Designing a minibinder against Target of Myb protein 1

The target is a largely helical segment of human Target of Myb protein 1. Its binding site runs along neighbouring helices, where methionine, leucine and valine side chains form a nonpolar patch among many acidic residues and several basic ones.

Target sequence: GPLGSEQIGKLRSELEMVSGNVRVMSEMLTELVPTQAEPADLELLQELNRTCRAMQQRVLELIPQIANEQLTEELLIVNDNLNNVFLRHERFERFRTGQTTKA

Starting binder, 92 residues: EEKREEEEKREEKRDEAREALKKLLQAIEELFEARRKGDRKAIRSAARDIRIALNRALEIAEEVGDERLERIVRRFRSALGPYIDEIEREEQ

Backbone model:
């Protein structure tokens, strides 16, 4: 394709970085108890969410620009994983603030 | 009393580790913005900030002995290290 092997490698390295940040966010959401999480951990989780949303913005911008089918598939998978952690974070926040179904 | 002071010191160190992680996340955002602009100077600056924040977060996490923080920082290092190493090699 139009992308050289060096450019493909750089994009994959960037995607591995994104996936690593998603994994950290996922682990925090699993380990923290919404009603007992320390304020400083909640602030870090909020910052991580902001970073992951910035990463998603770049991923979404790259998808229509990449002609390589394999890279496009990789970008779509990373985007799905980002959406999953955002939904988990939303549920975590709703439970923490008492906006669950029991309310 | 000694236990009370020791606990306060650990909380201060945990807060320092969290601040380093916060700065790391901010530097990652700067890196993405710099790549969008094609600003090579900003890319290098963000990569340096990421490395500094990673090293500081790891040092503090190891001092505190908090297994969760150590695991988090090591995952960031694994995800980011090769990437920022590549950026620095391109400068040469």
């Amino acid at each position: 394709g139009p992308l050289g092997s060096e450019q493909i490698g750089k994009l994959r390295s960037e995607l591995e970085m994104v996936s690593g940040n998603v994994r950290v966010m996922s682990e925090m959401l699993t380990e923290l108890v919404p009603t007992q999480a320390e304020p400083a951990d909640l602030e870090l989780l909020q910052e991580l969410n902001r970073t992951c949303r910035a990463m998603q913005q770049r991923v979404l911008e790259l998808i229509p620009q990449i002609a390589n089918e394999q890279l496009t598939e990789e970008l779509l998978i990373v985007n799905d994983n980002l959406n999953n952690v955002f939904l988990r974070h939303e549920r975590f926040e709703r439970f923490r603030t008492g906006q669950t179904t029991k309310a | 009393e000694e236990k009370r002071e020791e606990e306060e010191k650990r909380e201060e160190k945990r807060d320092e580790a969290r601040e380093a992680l916060k700065k790391l996340l901010q530097a990652i955002e700067e890196l993405f913005e710099a790549r969008r602009k094609g600003d090579r100077k900003a890319i290098r600056s963000a990569a340096r900030d990421i490395r500094i924040a990673l090293n500081r977060a790891l040092e503090i996490a190891e001092e505190v002995g908090d297994e969760r923080l150590e695991r988090i920082v090591r995952r960031f290092r694994s995800a980011l290290g090769p990437y920022i190493d590549e950026i620095e090699r391109e400068e040469q």

The binder meets the target through its first and third helices. All structures and outcomes here come from computational prediction, and none has been measured. Each round mutates the working design, meaning the best so far, and is judged against it.

1. Problem: Is the predicted effect of binder mutations Leu21Val and Lys22Asn on affinity enhancing, neutral or detrimental? Solution: Strongly detrimental. In the first helix, Leu21 rests on target Leu44 and Lys22 on target Glu47. With both shortened, the binder has no reliable placement. Lost packing may be responsible, but neither mutation can be singled out. The pair is dropped.

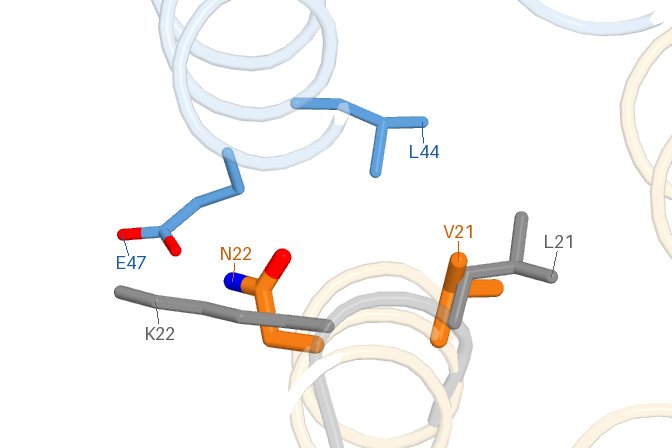
Leu21Val and Lys22Asn, with old side chains in gray, new ones in orange, and target Leu44 and Glu47 in blue. Only one of the repeated predictions is pictured each time, with dashes for its possible hydrogen bonds; some don't hold up in repeat predictions, and the text doesn't count them.

2. Problem: Would Ala79Arg hurt the binder's modelled grip? Solution: Yes, it is expected to weaken binding. Ala79, in the third helix, lies against target Gly20, whereas the arginine variant finds no dependable pose. Alanine facing glycine lets helices approach closely, probably leaving too little room for arginine. Alanine stays.

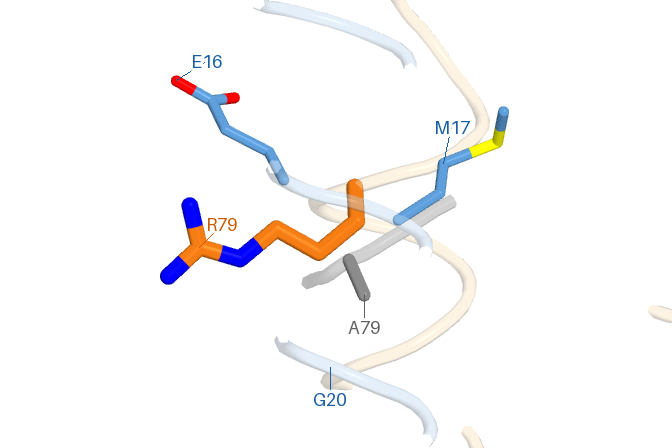
Ala79Arg beside target Glu16, Met17 and Gly20.

3. Problem: Does Glu90Arg render the binder less effective? Solution: Yes, it is predicted to bind less well. Glu90, late in the third helix, forms a salt bridge with target Lys10, although it also sits near target Glu6. Charge reversal leaves the binding mode uncertain, plausibly because attraction to the lysine becomes repulsion. Glutamate stays.

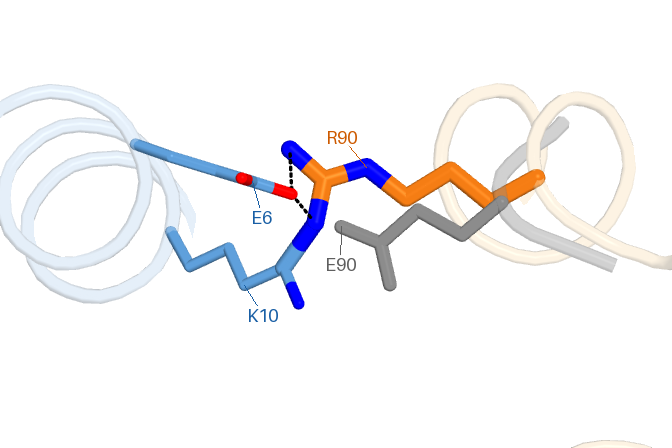
Glu90Arg with target Glu6 and Lys10.

4. Problem: Does the Glu86Arg variant bind more tightly or more loosely than the working design? Solution: Far more loosely, by prediction. Glu86, one turn earlier, also leans on target Lys10, and again no convincing complex emerges. A positive charge beside that lysine seems unwelcome, and the mutation is discarded.

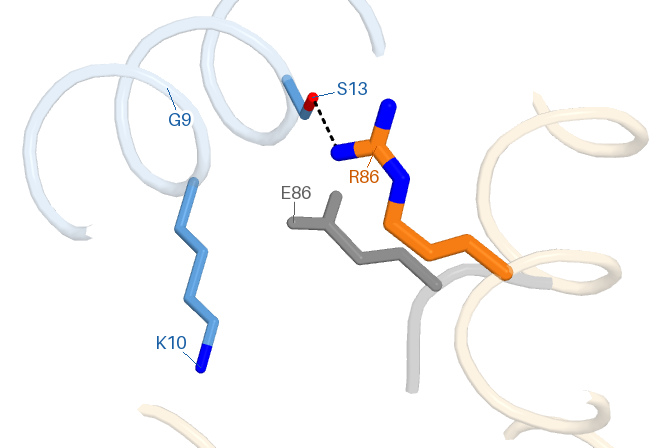
Glu86Arg near target Gly9, Lys10 and Ser13.

5. Problem: Consider Arg68Asp with Tyr83Ile. Do they raise, lower or preserve predicted binding? Solution: They lower it. In the third helix, Arg68 touches target Glu31 and pairs with target Asp41, while Tyr83 covers target Ser13, Glu14 and Met17. The variant cannot be placed with confidence. Repulsion between acids, loss of the ring, or both could be responsible. Neither mutation is kept.

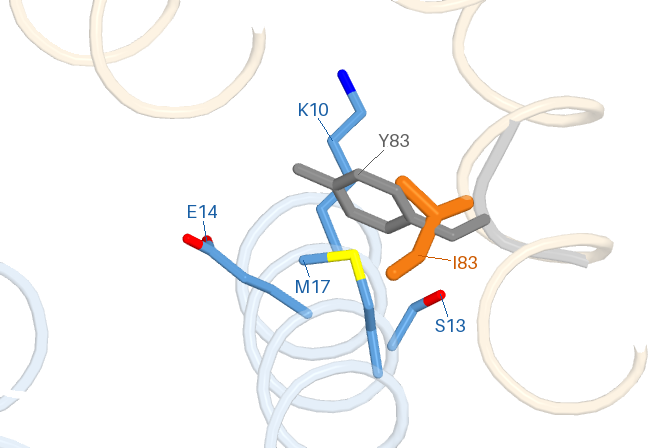
Tyr83Ile, laid onto the earlier design's pose, with target Lys10, Ser13, Glu14 and Met17.

6. Problem: How would you classify the effect of Arg35Leu on computed affinity? Solution: Strongly enhancing. Arg35, in the first helix, holds its positive charge near target Arg58. Leucine instead packs against target Glu14 and Arg58, with a backbone hydrogen bond to the latter. Nearby, binder Leu31 gains target Met17 and binder Arg36 gains target Gln57 and Arg58, though binder Phe32 loses target Glu14. Removing the repulsion probably lets this region settle together. Leu35 joins the working design.

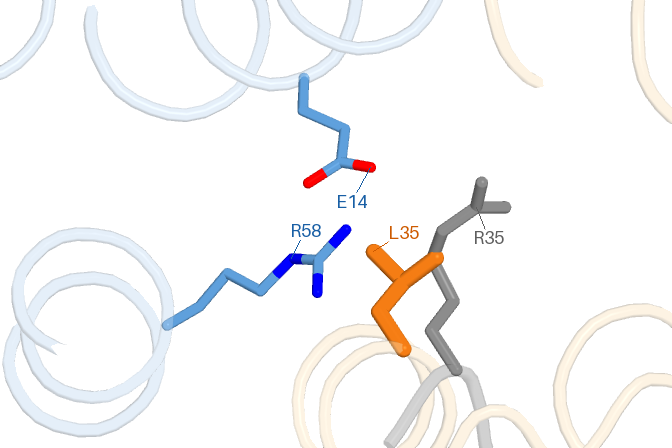
Arg35Leu with target Glu14 and Arg58.

7. Problem: Would Glu29Lys hurt the binder's grip? Solution: No, it is predicted to improve it. Glu29, in the first helix, touches target Arg50 but lies near the similarly charged target Glu47. Lysine keeps the arginine contact and adds target Thr51, while binder Gln26 replaces binder Lys22 against target Glu47. Relief of acid repulsion is a likely reason. Lys29 is carried forward.

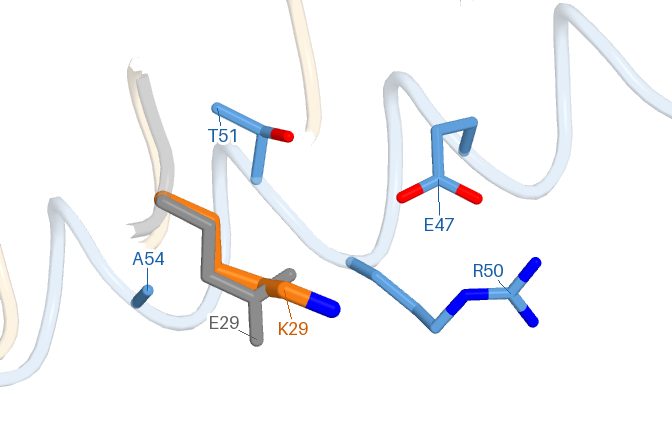
Glu29Lys among target Glu47, Arg50, Thr51 and Ala54.

8. Problem: Do Ile28Tyr and Tyr83Arg make the binder less effective? Solution: Yes, less effective in the model. Ile28, in the first helix, touches target Thr51, and tyrosine adds target Met17 and Met55. At binder position 83, arginine retains target Ser13 but gives up target Glu14 and Met17. Crowding at 28 or positive charge at 83 might outweigh the added packing. Both are dropped.

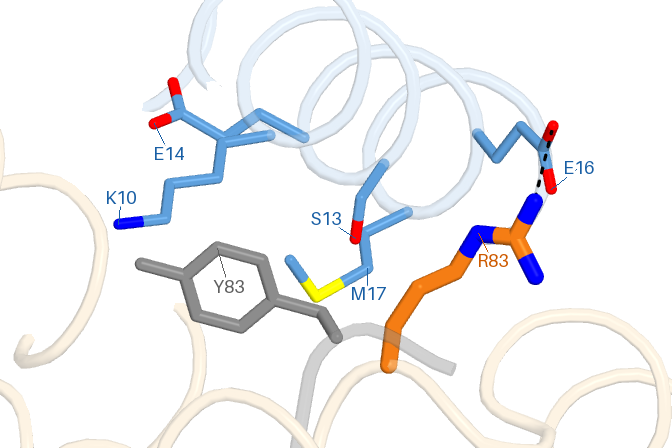
Tyr83Arg with target Lys10, Ser13, Glu14, Glu16 and Met17.

9. Problem: Does the Arg36Ser variant bind more tightly or more loosely? Solution: Neither; it is expected to bind about as well. Arg36, in the first helix, contacts target Gln57 and Arg58 and forms a salt bridge with target Glu61. Serine offers only a hydrogen bond to that glutamate, while binder Arg68 gains a salt bridge to target Glu31. The long side chain appears dispensable, but the working design retains it.

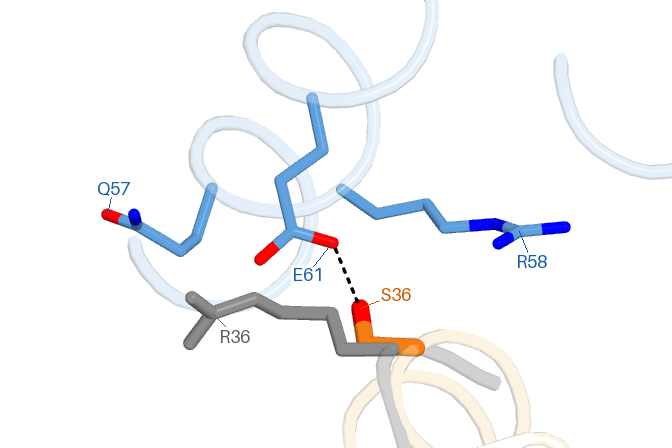
Arg36Ser beside target Gln57, Arg58 and Glu61.

10. Problem: Consider Leu25Glu with Arg75Tyr. Is modelled binding raised, lowered or preserved? Solution: Lowered. Leu25, in the first helix, lies against target Glu47, Leu48 and Thr51. Glutamate makes hydrogen bonds to target Asn21 and Thr51 but brings negative charge beside a leucine and an acid. In the third helix, Tyr75 gains a hydrogen bond to target Arg23 and forfeits the arginine's salt bridge to target Glu27. Either cost could explain the result, and the pair is rejected.

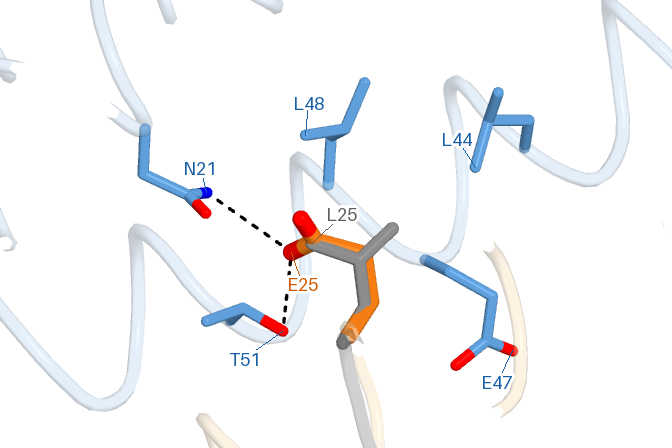
Leu25Glu among target Asn21, Leu44, Glu47, Leu48 and Thr51.

11. Problem: Is Leu21Gln enhancing, neutral or detrimental to predicted affinity? Solution: Severely detrimental. Leucine sits against target Leu44, whereas glutamine only grazes that residue and target Ala40. The binder shifts, and its Arg18 trades salt bridges with target Glu38 and Asp41 for one with target Glu43. Together with round 1, this suggests that position 21 needs both nonpolar character and reach. Leucine stays.

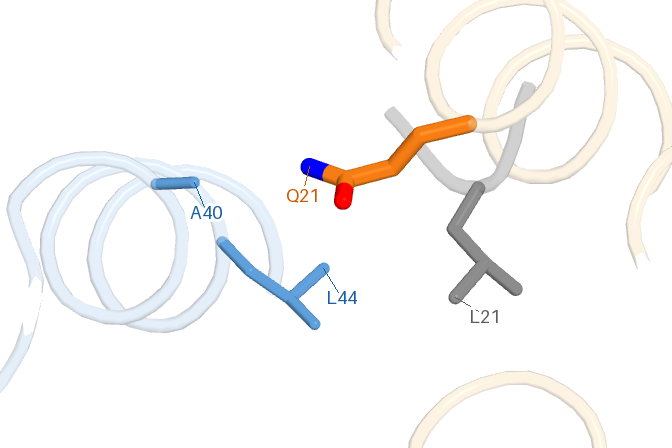
Leu21Gln with target Ala40 and Leu44.

12. Problem: Would Lys22Phe with Glu86Ala weaken the binder's hold? Solution: No, computed binding holds steady. Binder position 22 exchanges a salt bridge with target Glu43 for packing against target Glu47. Ala86 loses touch with target Lys10 but also removes a negative charge near target Glu6. This suggests that round 4 reflects the arrival of arginine more than the loss of glutamate. Neither mutation is adopted.

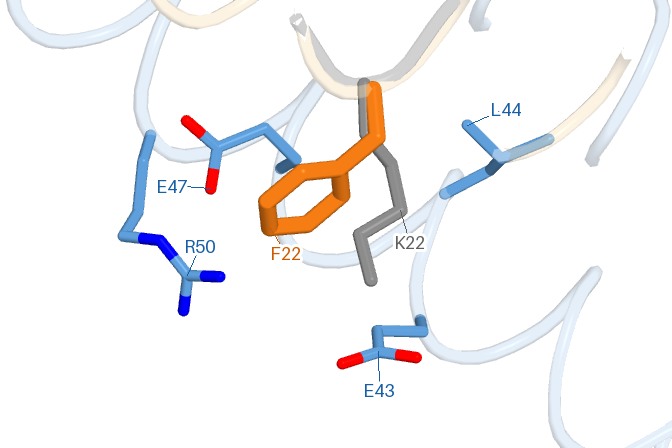
Lys22Phe near target Glu43, Leu44, Glu47 and Arg50.

13. Problem: Do Leu31Arg and Tyr83Glu render the binder less effective? Solution: No; it is predicted to be about equally effective. Leu31, in the first helix, touches target Met17, while arginine finds no lasting partner. Glu83 keeps only target Met17 of the tyrosine's partners. The contacts do not readily explain why these losses are tolerated. The working design is unchanged.

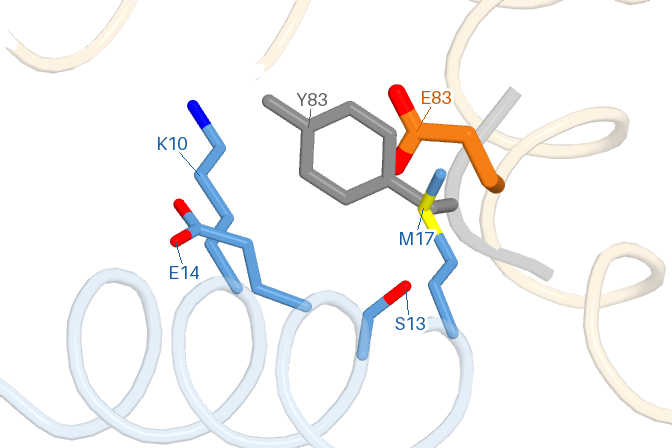
Tyr83Glu with target Lys10, Ser13, Glu14 and Met17.

14. Problem: With Lys22Arg and Leu25Ala, is binding tighter or looser? Solution: Neither; the modelled strength is about the same. Arg22 lies along target Glu43 and Leu44 in place of the lysine's salt bridge. Ala25 keeps target Glu47 and the backbone hydrogen bond to target Thr51 but no longer reaches target Leu48. A small residue is tolerated here, possibly with help from the arginine. The pair is not carried forward.

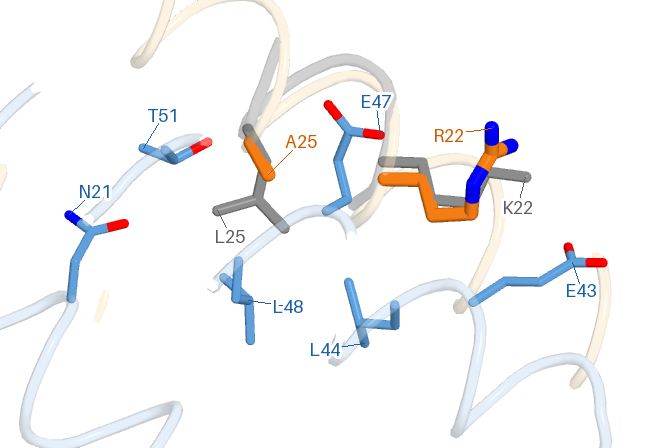
Lys22Arg and Leu25Ala with target Glu43, Leu44, Glu47, Leu48 and Thr51.

15. Problem: Consider Phe76Tyr. Does it raise, lower or preserve expected binding? Solution: It roughly preserves it. From the third helix, either ring rests on target Asn21 and Val24, and tyrosine adds a hydrogen bond to the asparagine. That bond may merely repay the cost of taking the hydroxyl out of water. Phenylalanine stays.

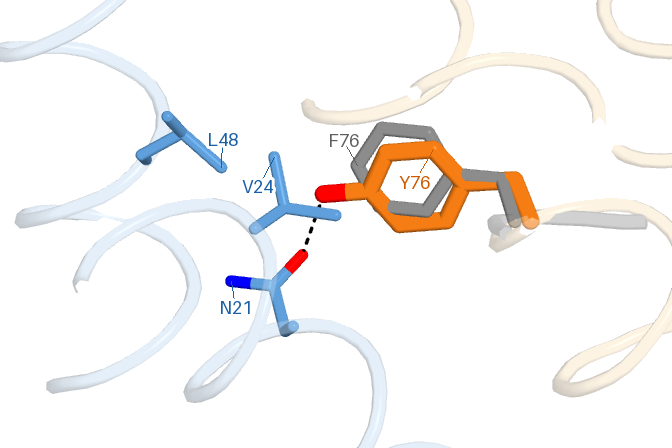
Phe76Tyr beside target Asn21, Val24 and Leu48.

16. Problem: How would you classify the effect of Arg18Lys with Ile28Gln on predicted affinity? Solution: Enhancing. In the first helix, Lys18 preserves the arginine's salt bridges to target Glu38 and Asp41 and adds packing against the aspartate. Gln28 leaves target Thr51, touches target Met55 and makes a hydrogen bond to target Asn21, while binder Phe32 regains target Glu14. An amide may suit this partly polar spot, but either mutation could supply the gain. Both are kept.

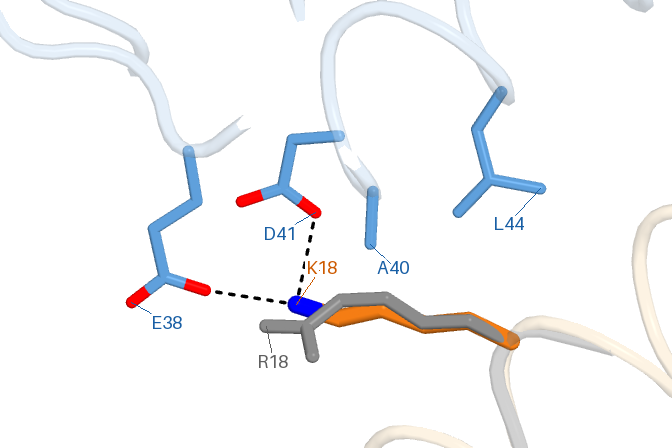
Arg18Lys with target Glu38, Ala40, Asp41 and Leu44.

The best design overall carries Arg18Lys, Ile28Gln, Glu29Lys and Arg35Leu. It is predicted to bind far better than the start, with a confidently modelled interface.

Final sequence: EEKREEEEKREEKRDEAKEALKKLLQAQKELFEALRKGDRKAIRSAARDIRIALNRALEIAEEVGDERLERIVRRFRSALGPYIDEIEREEQ

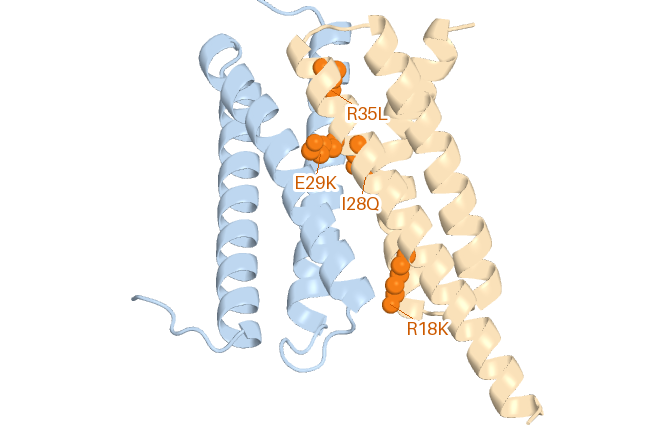
The whole final complex, with the target in pale blue, the binder in pale orange and the mutated side chains as orange spheres.

What does this target want from a binder? Along the binder's first helix, the predictions favor leucine at 21 against target Leu44, leucine at 35 beside target Arg58, and lysine over glutamate at 29. They also favor lysine at 18, facing target Glu38 and Asp41, together with glutamine at 28, facing target Asn21. Binder Leu25 and Phe32 cover nonpolar surface, although alanine at 25 is tolerated alongside arginine at 22.

Along the third helix, the predictions favor a small residue at 79 and an acid at 90 to meet target Lys10, and accept phenylalanine or tyrosine at 76. Arginines at 68 and 75 pair with target acids, though neither is tested alone. Binder positions 22, 31, 36 and 83 allow some substitutions, mostly tested in pairs. The choices predicted to hurt are a polar residue like glutamine at 21, arginine at 79, and positive charge at 35, 86 or 90, where it faces the target's own basic residues.